Engineer: The target is a DUF4145 domain-containing protein from Hyphomicrobiales: MHSLGNYPHVEETEYSKEDQKLAESEPDWTMERFVALLKCDVAHCGEVVAVGGNRVAELFQDFEGREQHWESALVPLFVRPAPHIIPVSKNLSPACNKQLGKAFELYWLDKASCANRLRIFVERLMDHFEAPTTKLTKKDKVHLLNLSERIEEFDKMKPGHKDALDALRHVGNYGSHEGQIDTAALLDCFELLEDALDELIDEKKAMLAAKAQKLIQNKGKNTW

The starting nanobody, numbered sequentially, is: QVQLQESGGGLVQPGGSLRLSCAASGFKLRFRGMSWVRQAPGEGREWVSYIDPHFRLTYYARSVKGRFTIARDNVKNTLYLLMDSLKSDDTAVYYCARSDEPFFRPPQYHHWGQGTQVTVSS

Analyst: All structures and binding changes here are computed predictions, not measurements.

Engineer: Would R32K/P107N make the binder better?

Analyst: Probably not; predicted binding is worse. In the parent sequence, CDR1 Arg32 lies against target Leu187 and pairs with Asp188, while CDR3 Pro107 has no steady partner. Lysine keeps the charge, but the variant cannot be placed reliably, leaving the cause unclear.

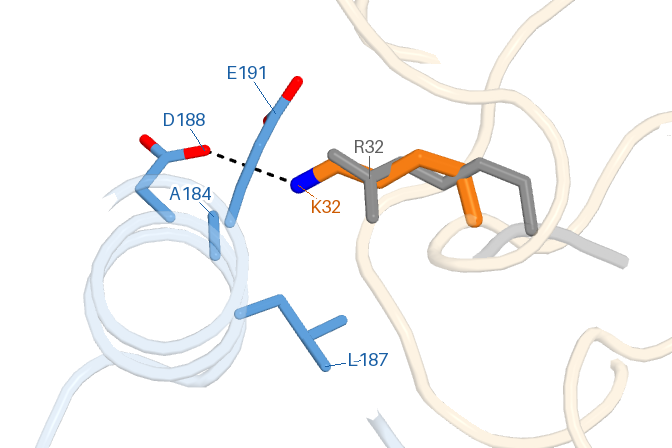
R32K near target Leu187 and Asp188, with the old side chain gray, the new orange and target residues blue. Each close-up shows one of several predicted models, with close polar atoms joined by dashes; a bond that most other predictions lack is treated as absent in the text.

Engineer: With F31R/F103D, does the binder hold on any differently?

Analyst: Yes, it is predicted to lose hold. CDR1 Phe31 originally meets target Ile85, Ile86, Phe190 and Glu191, and CDR3 Phe103 meets target Trp108. The new pose is uncertain, but charges plausibly suit these largely hydrophobic surfaces poorly.

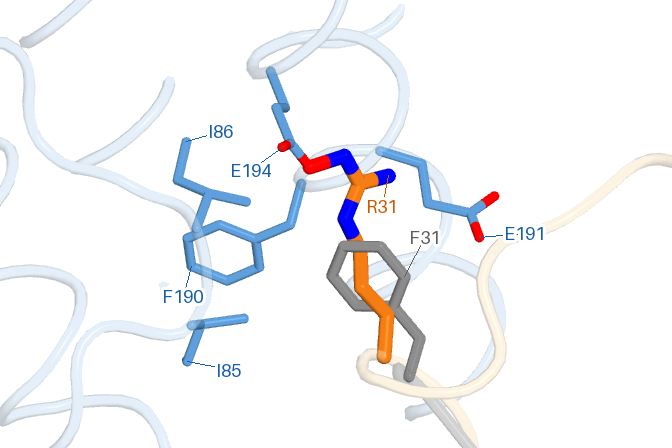
F31R near target Ile85, Ile86 and Phe190.

Engineer: Is K28D/F55Y/D100K an upgrade or a downgrade?

Analyst: A predicted downgrade, with no dependable pose. CDR1 Lys28 normally pairs with target Glu194, which could repel aspartate. However, CDR2 Phe55 and CDR3 Asp100 also touch the target, so any of these swaps could matter.

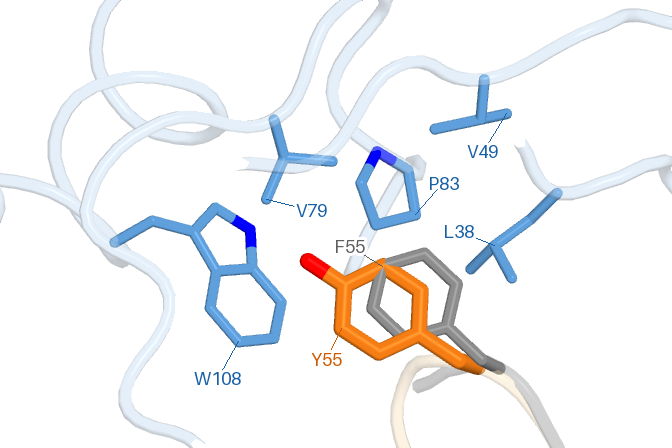
F55Y, overlaid on the earlier pose, near target Leu38, Val79 and Trp108.

Engineer: Would F55Y/Y109F improve the binder?

Analyst: Probably not; modelled binding is worse. Binder Phe55 nestles among target Leu38, Val79, Pro83 and Trp108, while CDR3 Tyr109 only grazes target Phe60. That greasy pocket may disfavor a hydroxyl, though the new contacts are unresolved.

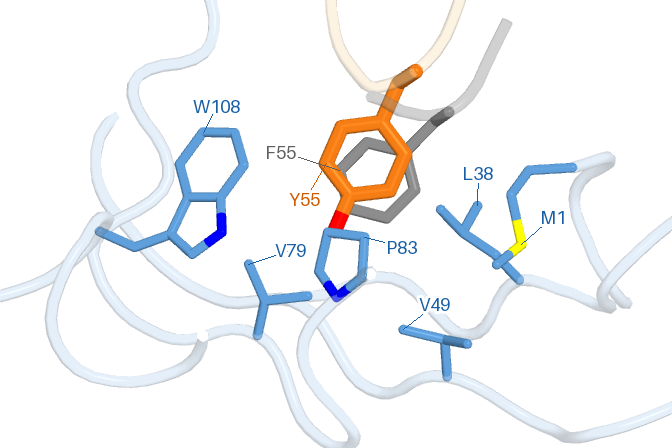
F55Y near target Leu38, Pro83 and Trp108.

Engineer: Does L57D/F103Y/R105N change the hold?

Analyst: Yes, it is expected to loosen. CDR3 gives up Arg105, which pairs with target Glu58, and Phe103, which meets target Trp108. CDR2 Leu57 merely brushes target Ser3. Without a trustworthy new pose, the cause stays open.

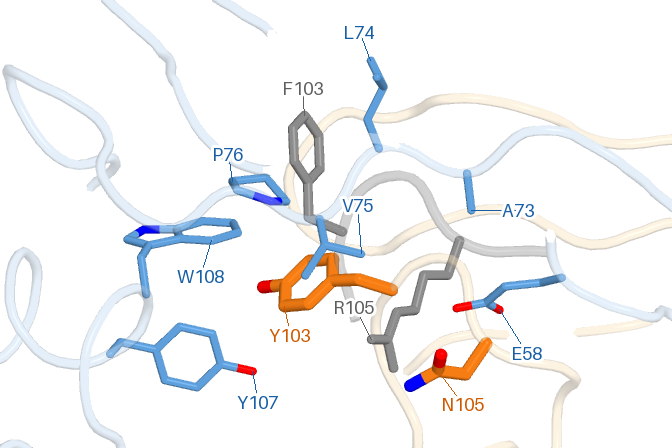
F103Y/R105N near target Glu58, Ala73 and Trp108.

Engineer: Is H54M/D100L an upgrade or a downgrade?

Analyst: A computed downgrade, with uncertain placement. CDR2 His54 rests against target Tyr107 and Trp108, hydrogen-bonding to the former, and binder Asp100 touches target Ala184. Losing either the ring or the charge could hurt.

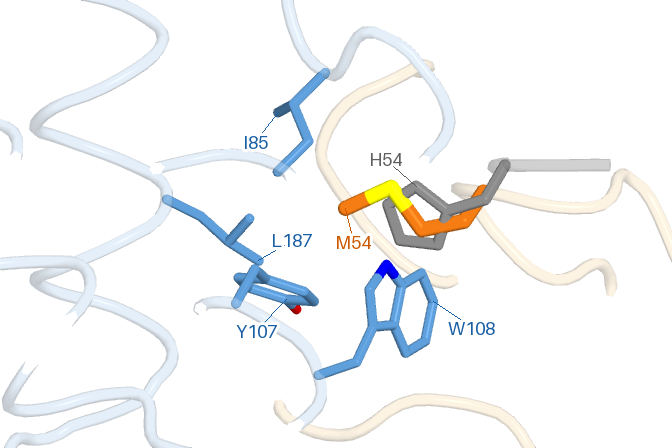
H54M near target Tyr107 and Trp108.

Engineer: Would Y59Q/D100I make the binder better?

Analyst: Probably not; the prediction is worse and offers no reliable pose. CDR2 Tyr59 has no steady contact, so suspicion falls on replacing binder Asp100 beside target Ala184, although an indirect effect remains possible.

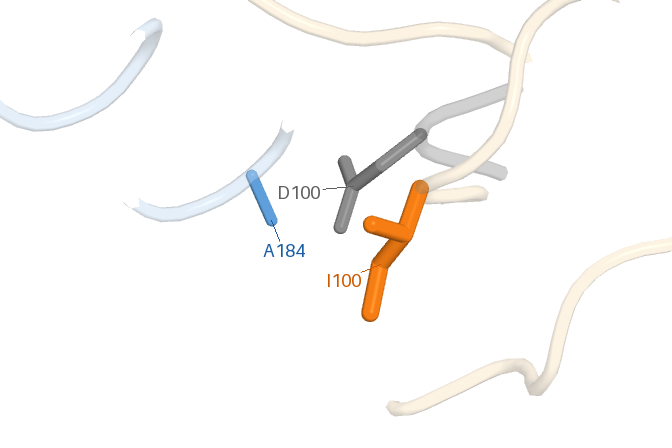
D100I near target Ala184.

Engineer: If we swap in F31N/R32V, does the hold change?

Analyst: Yes, the predicted hold weakens. CDR1 gives up both the ring against target Ile85 and Phe190 and the charge facing target Asp188. Either loss could matter, but the new arrangement is unclear.

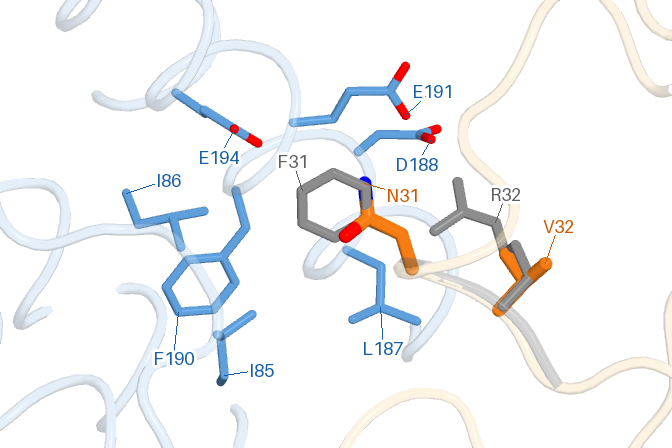
F31N/R32V, overlaid on the earlier pose, near target Ile85, Asp188 and Phe190.

Engineer: Is H54F/F104W an upgrade or a downgrade?

Analyst: A predicted upgrade, and it becomes the parent sequence. Binder Phe54 forfeits the hydrogen bond but still meets target Tyr107 and Trp108, adding Pro83 and Ile85. In CDR3, Phe104's contacts with target Leu74 and Pro76 vanish, and Trp104 finds no steady partner. Broader hydrophobic packing at 54 may explain the gain, though neither swap is isolated.

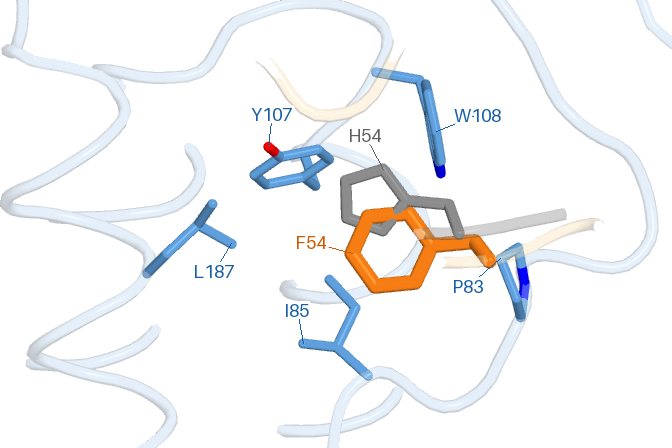
H54F near target Pro83, Ile85, Tyr107 and Trp108.

Engineer: Would F55E/F103Y improve on that?

Analyst: Probably not; predicted binding is far worse, with no credible pose. Binder Phe55 fills its hydrophobic pocket and shares a backbone hydrogen bond with target Met1, so burying glutamate there is likely costly. Binder Phe103, now against target Val75 and Pro76, changes too.

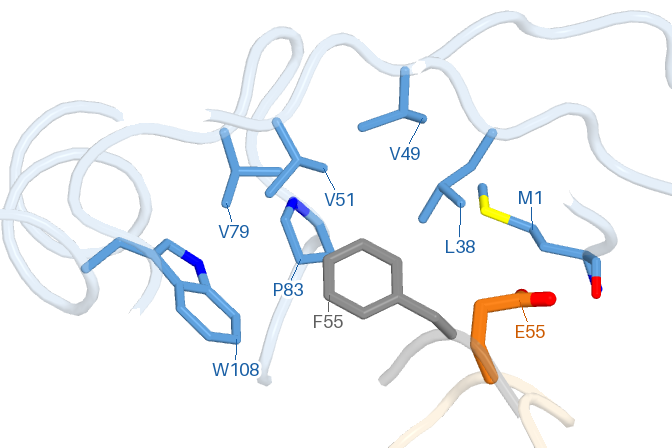
F55E, overlaid on the earlier pose, near target Leu38, Val79 and Trp108.

Engineer: With K28E/P106S, does the binder hold on differently?

Analyst: Yes, it is modelled as losing hold. Binder Lys28 pairs with target Glu194 and Asp195, whereas Glu28 just skims target Glu191, suggesting repulsion from this acidic helix. CDR3 position 106 loses a faint touch on target Glu58. Binder Phe31 also leaves target Phe190, and the backbone bond to target Met1 disappears.

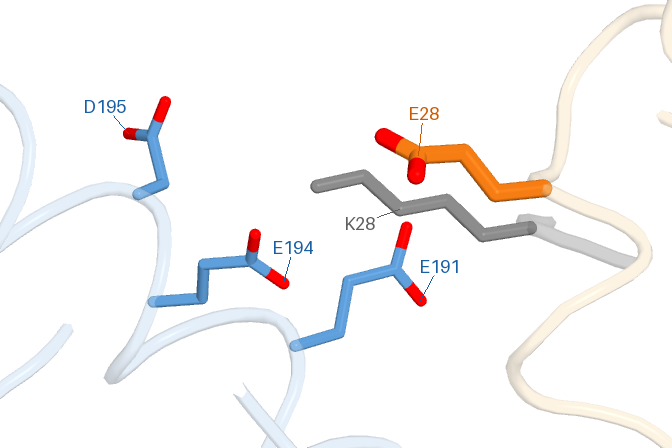
K28E near target Glu191, Glu194 and Asp195.

Engineer: Is K28S/D100E an upgrade or a downgrade?

Analyst: A large predicted downgrade. Serine cannot replace binder Lys28's salt bridges, and the longer glutamate might crowd target Ala184. Both are inferences, since the variant's placement is unreliable.

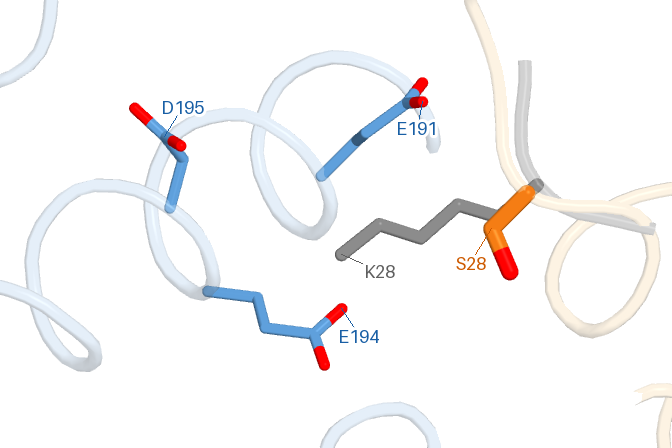
K28S near target Glu194 and Asp195.

Engineer: Would F31L/Q108K make the binder better?

Analyst: Probably, yes; predicted binding improves, and both swaps carry forward. Binder Leu31 keeps target Ile85 and Glu191 but drops Ile86 and Phe190. CDR3 position 108 has no steady contact either way. Elsewhere, binder Lys28 gains packing against target Glu194, and binder Trp104 reaches target Ala73. The swapped residues' own contacts don't explain the gain.

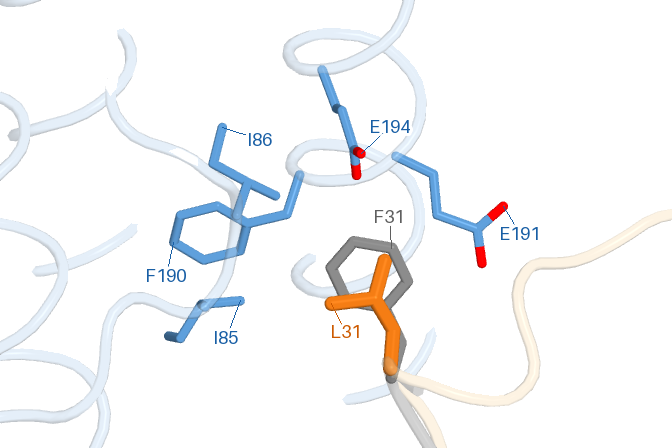
F31L near target Ile85, Phe190 and Glu191.

Engineer: Does L31V/F55W/R105N change the hold?

Analyst: Yes, the predicted hold falls sharply. Binder Val31 no longer reaches target Ile85, and binder Trp55 loses target Leu38 and the Met1 backbone bond. Position 105 trades its salt bridge for glancing contacts, while binder Trp104 shifts from target Ala73 to Val51. Valine may be too short and tryptophan too bulky.

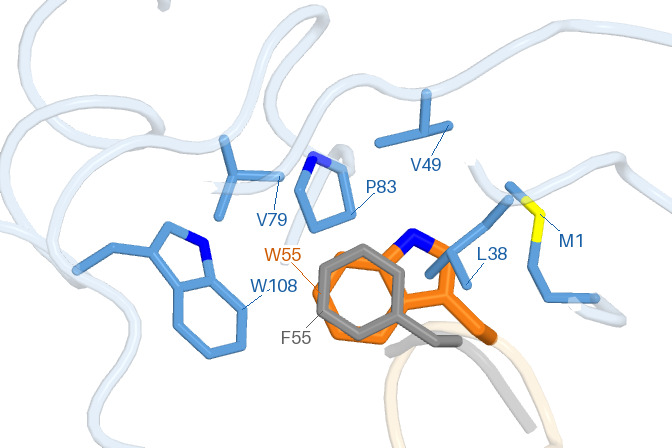
F55W near target Met1, Leu38 and Trp108.

Engineer: Is R56G/F103W/R105Q an upgrade or a downgrade?

Analyst: A computed upgrade, making it the parent sequence. Binder Trp103 lies against target Phe60 and Ala73, where the parent's Phe103 has no steady contact. CDR2 position 56 loses a light touch on target Met1, and position 105 its bridge to target Glu58. Framework Trp47 now meets target Phe60, and binder Arg32 hydrogen-bonds to target Ala184's backbone, though binder Phe54 and Tyr109 leave target Pro83 and Phe63, respectively. The added aromatic packing may outweigh the losses.

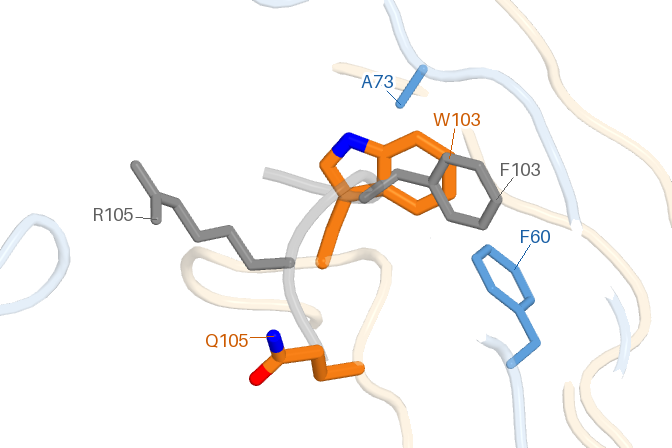
F103W/R105Q near target Phe60 and Ala73, with the old binder overlaid on the new pose.

Engineer: Would F54H/W104F/H110D make the binder better?

Analyst: Probably not; predicted binding is worse. Binder His54 keeps its packing and regains the hydrogen bond to target Tyr107, while binder Phe104 retains target Glu58, Ala73 and Val75. CDR3 position 110, previously unengaged, grazes target Ala184, and binder Arg32 loses a salt bridge to target Glu191. Added negative charge near that acidic helix may hurt, but the contacts don't settle it.

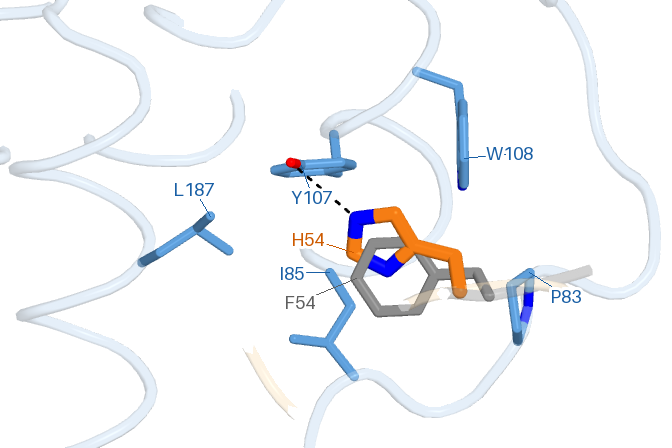
F54H near target Ile85, Tyr107 and Trp108.

Engineer: Which design is best overall?

Analyst: The one carrying F31L/H54F/R56G/F103W/F104W/R105Q/Q108K, with a confident modelled interface and far better predicted binding than the start: QVQLQESGGGLVQPGGSLRLSCAASGFKLRLRGMSWVRQAPGEGREWVSYIDPFFGLTYYARSVKGRFTIARDNVKNTLYLLMDSLKSDDTAVYYCARSDEPWWQPPKYHHWGQGTQVTVSS

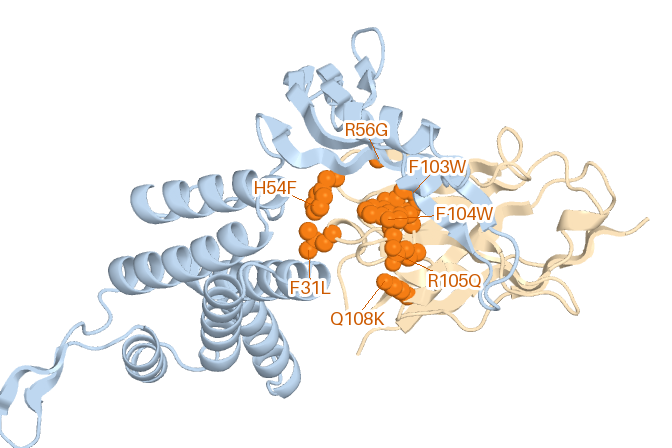
The final complex, with the target pale blue, the binder pale orange and changed side chains as orange spheres.

Engineer: What does this target want from a binder?

Analyst: The predictions favor positive CDR1 residues, Lys28, Arg30 and Arg32, facing the target's acidic helix from Asp188 to Asp195, with leucine or phenylalanine at 31 reaching target Ile85. In CDR2 they favor phenylalanines at 54 and 55 around target Trp108. In CDR3, tryptophans at 103 and 104 cover the target strands near Ala73, while Asp100 sits against target Ala184 and binder Glu101 pairs with target Lys111. Binder Arg105's salt bridge appears dispensable in that setting.

They disfavor variants that remove the binder's Lys28 or Asp100, put a polar or shorter residue such as valine at 31, or give 55 a charge, hydroxyl or larger ring. Because every step combines swaps, these individual preferences remain inferences.